# Nanobody design against a Helicobacter RusA family crossover junction endodeoxyribonuclease

Target sequence: MHLDIEFKTEKIPSVNHTYSMGKNGVFKEKEVSCFQRELSVFANIQAQKQKARFFKGEQLEVALTFSVKNMRRDLDNMLKPVLDALQGIVFKNDCQIMRLTCIKKESKKAYELVYISVSEWNP

Starting nanobody, numbered sequentially like the target: QVQLVESGGGLVQAGGSLRLSCVVSGSISNDYLAGWYRQAPGKQRELVAAIFRSGRIDYVDSVKGRFTISKDNAKKTVYLQMNSLKPEDTADYFCNLNRADGGFIMVWGQGTQVTVSS

The two are predicted to dock like this:
């Protein structure tokens, strides 16, 4: 059983734990929360369309591809917004993730993309 | 302070139609995620349809082709047009909004009951 999502957005948010409390920190947190909620809603719909069951206890393999307009963006700062959005919608907890593969590439389009693949982990 | 008031529910025969309205009160931008959800007795609340901030619209498969979500920014209202209603559509229907304007806000209404008789 496996779920594939392609999510288009104007900009994928980045979360830097060290600097999230700056003067604009509250505003950045709001945009991250809206991105996460939209991705959660989209993932819910995609899971139903693909007849993917909720992964409540299975060990998982997750692959993420970030298509970004600015290649200077740190890959690791984009992970948490995405994984948090899937928690409770696609899988119970990200501790289920046994393999996480992440790729960053340049977007040639006016928008950014997150490609998400979630499947059972088979060592 | 933002509030949502759903209306338009009622009793309808199978095959009939209803239009639900979700009136948004308070000062908000039009840049929000809007969704309709439903909850049947004894079941968890489930997503039915959504309008994303980009303008993209998606439906769960069980209502696609029968339900239409829309919004009217001038009237600050989100609609759910429900056609070809089935008994399994019987539920409380809830409107939900999420936005980042002036703070992260997630708002639920109190719901409107839809009952579809066979």
């Amino acid at each position: 059983m496996h779920l594939d999502i392609e999510f288009k957005t104007e900009k994928i948010p980045s979360v830097n734990h060290t600097y999230s409390m700056g003067k604009n920190g509250v505003f950045k947190e709001k945009e991250v929360s809206c991105f996460q909620r939209e991705l959660s809603v989209f993932a819910n719909i995609q899971a139903q369309k693909q007849k993917a069951r909720f992964f409540k206890g299975e060990q998982l393999e997750v692959a993420l591809t970030f298509s970004v307009k600015n290649m200077r963006r740190d890959l690791d700062n984009m992970l948490k917004p995405v994984l948090d959005a899937l928690q409770g919608i696609v899988f119970k907890n990200d501790c289920q993730i046994m393999r996480l593969t992440c790729i960053k590439k340049e977007s040639k389009k006016a928008y950014e993309l997150v490609y998400i693949s979630v499947s059972e982990w088979n060592p | 302070q933002v509030q949502l008031v759903e209306s338009g529910g009622g009793l309808v025969q199978a095959g009939g139609s209803l239009r639900l309205s979700c009136v948004v009160s308070g000062s908000i931008s039009n840049d929000y995620l809007a969704g309709w959800y439903r909850q049947a007795p004894g079941k968890q609340r489930e997503l039915v349809a959504a309008i994303f901030r980009s303008g993209r619209i998606d439906y769960v498969d069980s209502v696609k082709g029968r339900f239409t979500i829309s919004k009217d920014n001038a009237k600050k209202t989100v609609y759910l047009q429900m056609n070809s209603l089935k008994p399994e559509d019987t539920a409380d229907y809830f409107c939900n909004l999420n936005r980042a304007d002036g703070g992260f806000i997630m708002v639920w209404g109190q719901g409107t009951q839809v009952t579809v008789s066979s």

All structures and binding effects here are computed, and only experiments could confirm them.

## The CDR loops and the target surface from Lys30 to Phe42

The starting nanobody is the first template, and the opening step makes Ala100Gln/Gly102Gln in its CDR3. Ala100 rests against target Lys30, Glu31 and Cys34, while Gly102 grazes Lys30. The variant is predicted to bind much worse and is dropped. No reliable complex emerges, perhaps because two glutamines crowd a loop that lies close to the target.

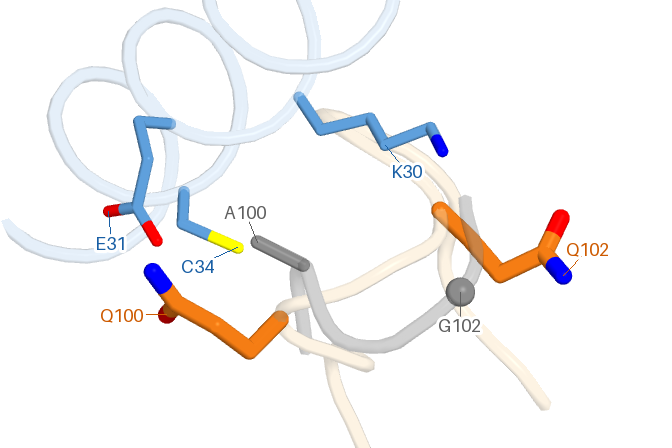
Ala100Gln/Gly102Gln overlaid on the template's pose by target Lys30, Glu31 and Cys34, with old side chains gray, new ones orange and target residues blue. The close-ups each come from a single predicted structure, whose polar contacts are dashed; some don't hold up in repeat predictions, and the text doesn't count them.

Next comes Phe52Lys/Arg99Trp. Phe52 in CDR2 lies on target Glu38, Val41 and Phe42; Arg99 in CDR3 only brushes Cys34. Predicted binding is far worse, so the template stays. The placement becomes uncertain, and a charged lysine is plausibly a poor substitute for a ring on this largely hydrophobic patch.

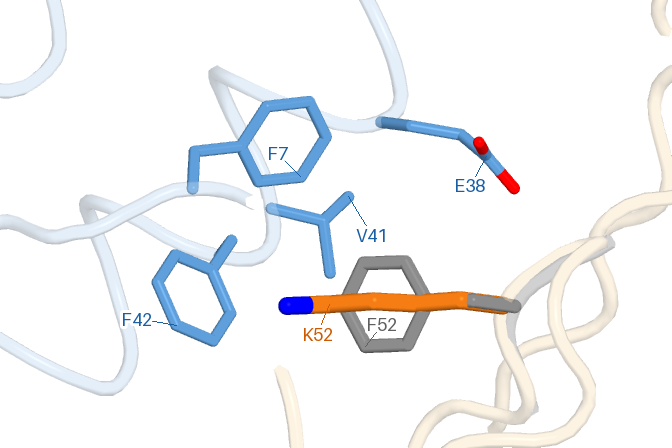
Phe52Lys overlaid on the template's pose, with target Phe7, Glu38, Val41 and Phe42.

Asn98Pro/Phe104Met alters CDR3, where Asn98 contacts target Arg37 and Phe104 covers Lys30, Ser33 and Cys34. This pair is also predicted to bind much worse and is discarded. With no dependable model, the cause is open: proline may distort the loop, or methionine may miss the ring's flat contact.

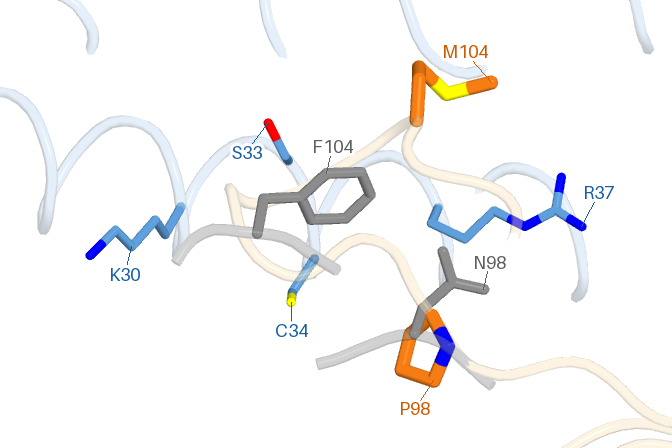
Asn98Pro/Phe104Met overlaid on the template's pose, with target Lys30, Ser33, Cys34 and Arg37.

Leu33Pro/Phe104Gly changes the same phenylalanine along with CDR1's Leu33, which sits against target Arg37, Glu38 and Val41. The prediction is for much worse binding, and neither change is kept. The binder finds no settled position, probably because both changes remove hydrophobic surface and alter backbone flexibility.

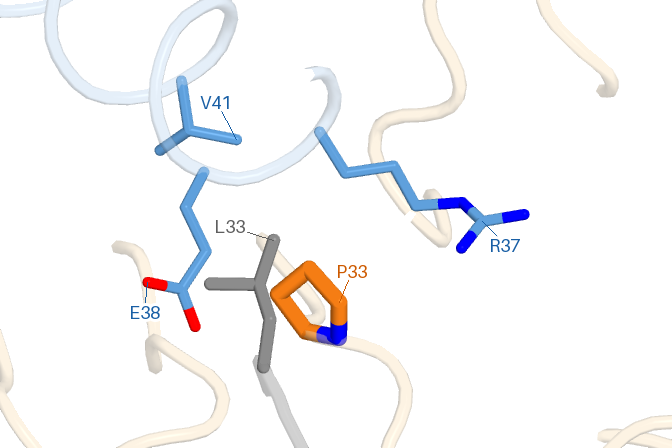
Leu33Pro beside target Arg37, Glu38 and Val41.

In Tyr59His/Asn96Leu, the CDR2 tyrosine is only at the fringe of target Ile45 and Lys49, whereas Asn96 in CDR3 hydrogen-bonds to Arg37. The variant is predicted to bind far worse and is set aside. Its pose is unresolved, but leucine's side chain cannot make that hydrogen bond, which makes it the likelier cause.

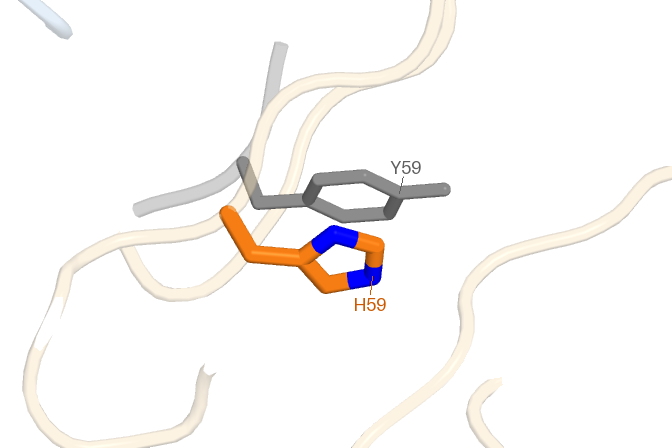
Tyr59His, with no target residue near enough to draw.

Phe52Leu/Arg53Leu replaces neighbors in CDR2. Beside Phe52's hydrophobic contact, Arg53 forms salt bridges with target Glu31 and Glu38, leans on Cys34 and makes a backbone hydrogen bond to Glu38. Much worse binding is predicted, leaving the template as it is. No convincing complex forms; leaving the glutamates without their positive partner is a likely contributor.

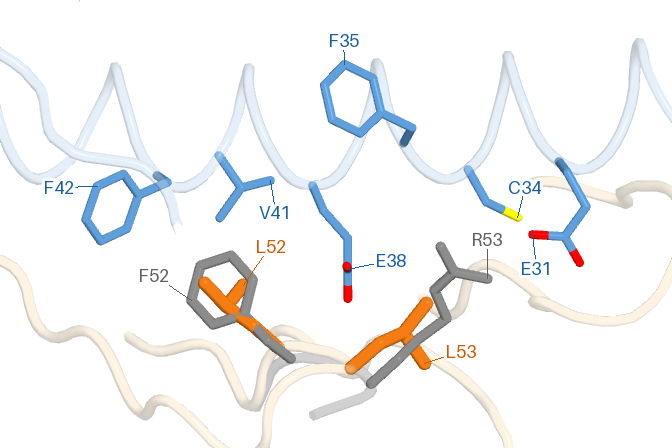
Phe52Leu/Arg53Leu overlaid on the template's pose, with target Glu31, Cys34, Phe35, Glu38, Val41 and Phe42.

## Target Lys49, Arg37 and their surroundings

Asp58Glu/Asn98Tyr involves CDR2's Asp58, which touches target Ile45 and forms a salt bridge with Lys49, and Asn98, next to Arg37. This design is predicted to bind better and becomes the template. The longer Glu58 keeps those contacts and also reaches target Phe42. Tyr98 hydrogen-bonds to Ser33 and lies across Ser33, Cys34 and Arg37, although binder Ala100 loses touch with Glu31. Broader contact at either position could explain the gain.

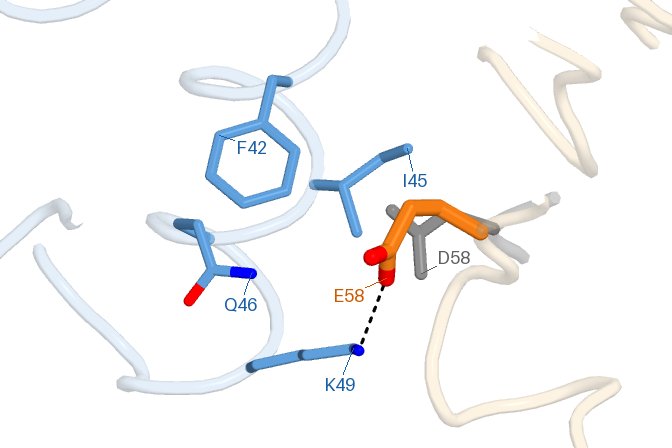
Asp58Glu among target Phe42, Ile45, Gln46 and Lys49.

The following step is Leu33Thr/Phe104Ile. Leu33 still meets target Arg37, Glu38 and Val41, and Phe104 now rests on Lys30 and Ser33. The result is predicted to bind much worse and is not retained. Its placement is unreliable; smaller, beta-branched side chains may fill these sites poorly.

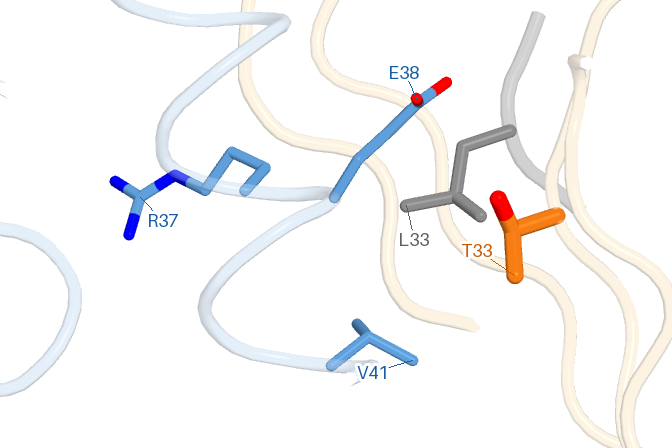
Leu33Thr beside target Arg37, Glu38 and Val41.

Phe52Leu/Phe104Tyr changes the ring on target Glu38, Val41 and Phe42 and the ring on Lys30 and Ser33. Although both changes are conservative, the variant is predicted to bind far worse, and the template stands. There is no trustworthy pose to inspect. Leucine may cover too little of its patch, or tyrosine's hydroxyl may not fit.

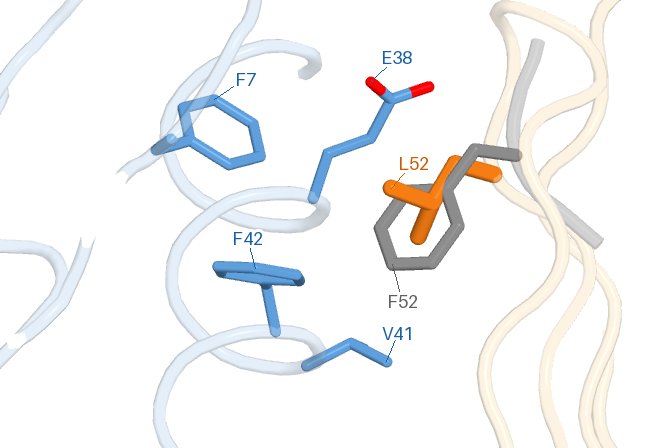
Phe52Leu with target Phe7, Glu38, Val41 and Phe42.

Tyr98Gln/Ala100Asp replaces the tyrosine spanning target Ser33, Cys34 and Arg37 and the alanine touching Lys30. Predicted binding is much worse, so both are dropped. Asp100 keeps the Lys30 contact and hydrogen-bonds to Ser33, but Gln98 only skims Arg37 and Val41. Framework Tyr37 loses its hydrogen bond to target Arg37, and binder Arg99 comes near the like-charged Lys30. The weakened hold on Arg37 and that repulsion probably outweigh the new bond.

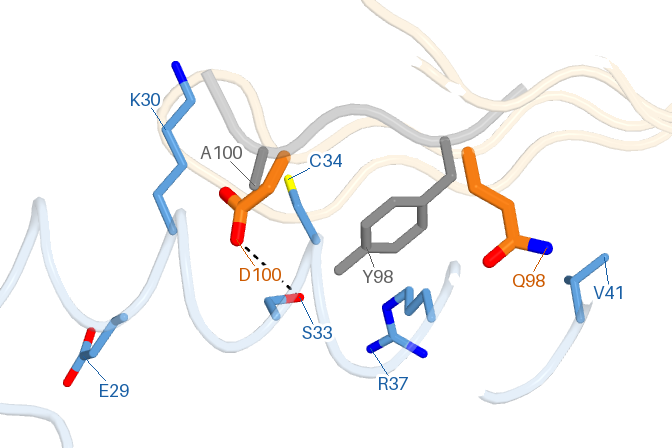
Tyr98Gln/Ala100Asp with target Glu29, Lys30, Ser33, Cys34, Arg37 and Val41.

Leu33Ser/Tyr98Phe acts on two residues that contact target Arg37, one of which, Tyr98, also hydrogen-bonds to Ser33. It is predicted to bind far worse and goes no further. The complex is too uncertain to read, but serine gives up leucine's hydrophobic bulk and phenylalanine lacks the hydrogen-bonding hydroxyl.

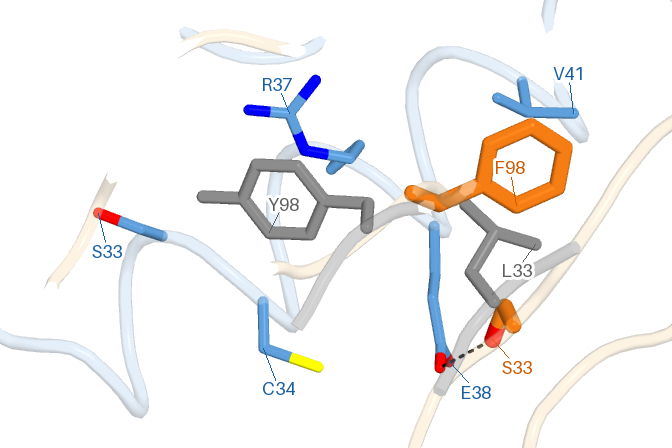
Leu33Ser/Tyr98Phe with target Ser33, Cys34, Arg37, Glu38 and Val41.

## The rim of the interface and CDR3

With Tyr59Trp/Arg99Ser, the tyrosine just grazes target Ile45 and Lys49, and the arginine has no lasting target contact. The pair is predicted to bind better and is carried forward. Neither new residue adds a contact, so the gain has no direct explanation. Framework Lys64 is no longer close to target Lys49, however, which may ease repulsion, as may removing an arginine from a loop near Lys30.

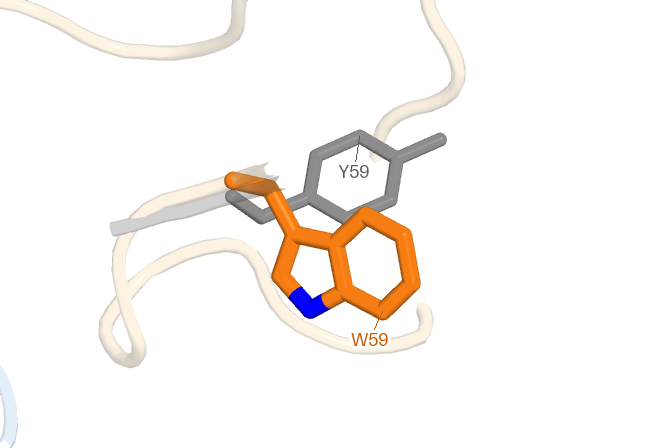
Tyr59Trp, with no target residue within drawing range.

Tyr98Ser/Met106Tyr changes two CDR3 residues lying against target Arg37, with Tyr98 also reaching Ser33 and Cys34. Better binding is predicted, and this becomes the template. Ser98 gives up Ser33 and Cys34 but hydrogen-bonds to Arg37, while Tyr106 rests on that arginine. Framework Leu47 gains contact with target Val41 and Asn44, and Ala100 regains Glu31. A small polar residue paired with a ring may cradle Arg37 better, though their shares cannot be separated.

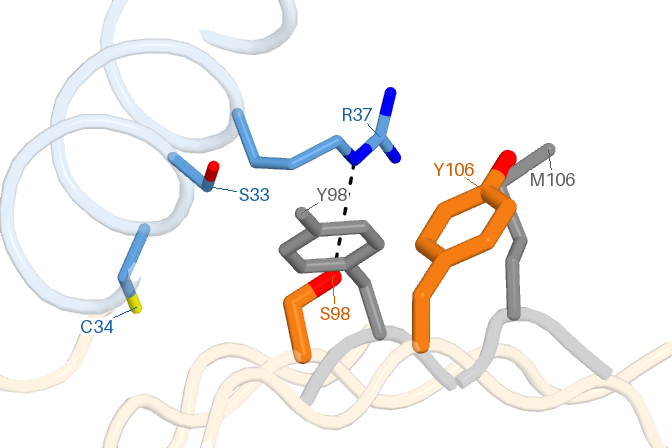
Tyr98Ser/Met106Tyr with target Ser33, Cys34 and Arg37.

## CDR2 and the target surface from Glu31 to Lys49

Phe52Tyr/Arg53Lys alters the ring on target Glu38, Val41 and Phe42 and the arginine bridging Glu31 and Glu38. Despite keeping both ring and charge, it is predicted to bind much worse and is rejected. No pose is well supported. Lysine may be unable to span both glutamates, or the added hydroxyl may be awkward to bury.

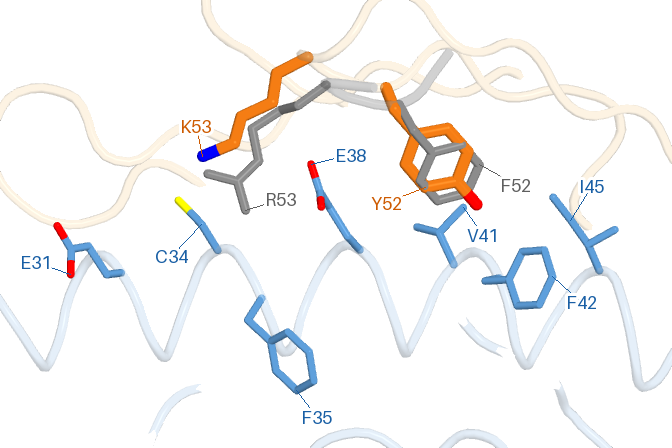
Phe52Tyr/Arg53Lys with target Glu31, Cys34, Phe35, Glu38, Val41, Phe42 and Ile45.

In Arg56Gln/Tyr106Phe, CDR2's Arg56 lies on target Phe42 and Tyr106 on Arg37. The variant is predicted to bind about as well, and the template is unchanged. Phe106 keeps the Arg37 contact, suggesting the hydroxyl is dispensable, while Gln56 only brushes Lys8 and Phe42. Binder Phe52 gains target Phe7, but contacts with Arg37, Asn44 and Gln48 loosen elsewhere, and binder Asp31 nears the like-charged Glu10. These shifts may roughly cancel.

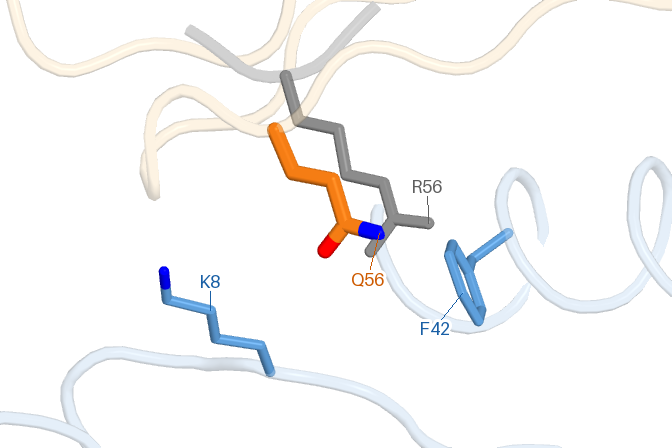
Arg56Gln near target Lys8 and Phe42.

Arg56Trp/Glu58Met replaces two residues touching target Phe42; Glu58 also meets Ile45 and pairs with Lys49. This variant is predicted to bind worse and is not adopted. Trp56 stays on Phe42, and Met58 on Phe42 and Ile45, but the salt bridge disappears, which is the likeliest cost.

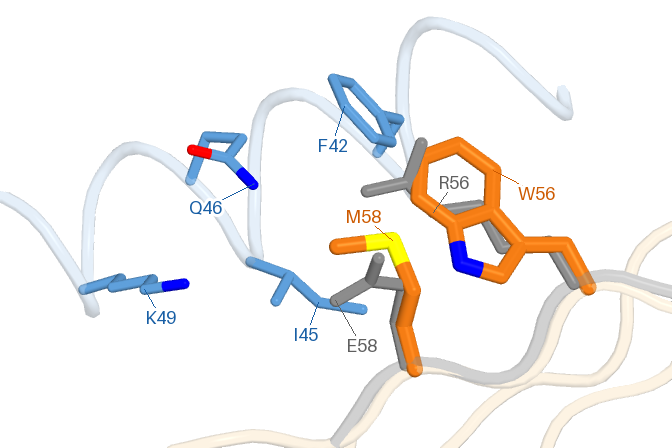
Arg56Trp/Glu58Met with target Phe42, Ile45, Gln46 and Lys49.

Glu58Arg/Gly103Asp reverses the charge facing target Lys49 and replaces a CDR3 glycine that lightly touches Lys30. The prediction is for far worse binding, so the template holds. The nanobody adopts a different pose, with Arg58 on target Gln36 and Asp103 making no consistent contact. Repulsion from Lys49 may disfavor the original arrangement, though losing the flexible glycine could also matter.

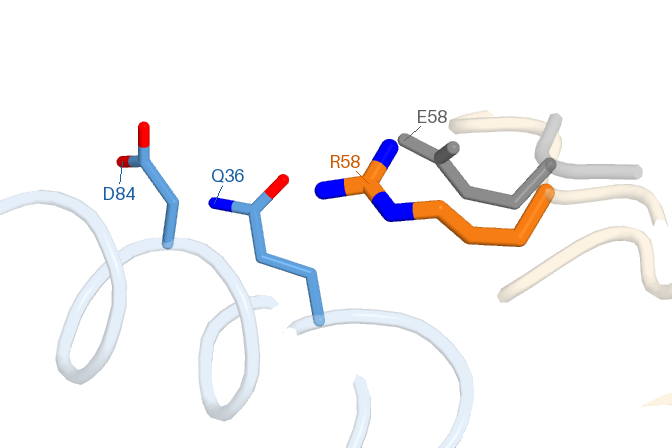
Glu58Arg with target Gln36 and Asp84, the template overlaid on the variant's pose.

## The whole interface

The best design carries Asp58Glu/Tyr59Trp/Asn98Ser/Arg99Ser/Met106Tyr relative to the start. It is predicted to bind far better than the starting nanobody, with a confidently modelled interface.

Final sequence: QVQLVESGGGLVQAGGSLRLSCVVSGSISNDYLAGWYRQAPGKQRELVAAIFRSGRIEWVDSVKGRFTISKDNAKKTVYLQMNSLKPEDTADYFCNLSSADGGFIYVWGQGTQVTVSS

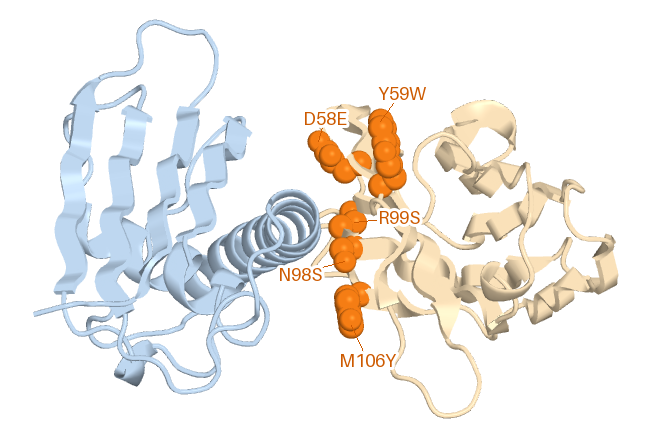
The final complex, with the target pale blue, the binder pale orange and side chains that differ from the start as orange spheres.

The predictions favor a binder that surrounds target Arg37 with hydrogen-bond partners, here Tyr37, Asn96 and Ser98, and with packing from Leu33, Phe104 and a tyrosine or phenylalanine at 106. They favor complementary charges on either side: Arg53 for target Glu31 and Glu38, and an acidic residue at 58 for Lys49, with glutamate also reaching Phe42. Target Val41, Phe42 and Ile45 suit hydrophobic cover from binder Phe52 and Leu47, while the Lys30 end suits Phe104 and the small Ala100. Binder positions 56, 59 and 99 appear more tolerant.

The predictions argue against a neutral or positive residue at 58, larger side chains at 100, and replacing Leu33, Phe52, Arg53, Asn96 or Phe104, even conservatively where that was tried. Because every step combines two changes, these preferences are inferred from patterns and none is established for a single position.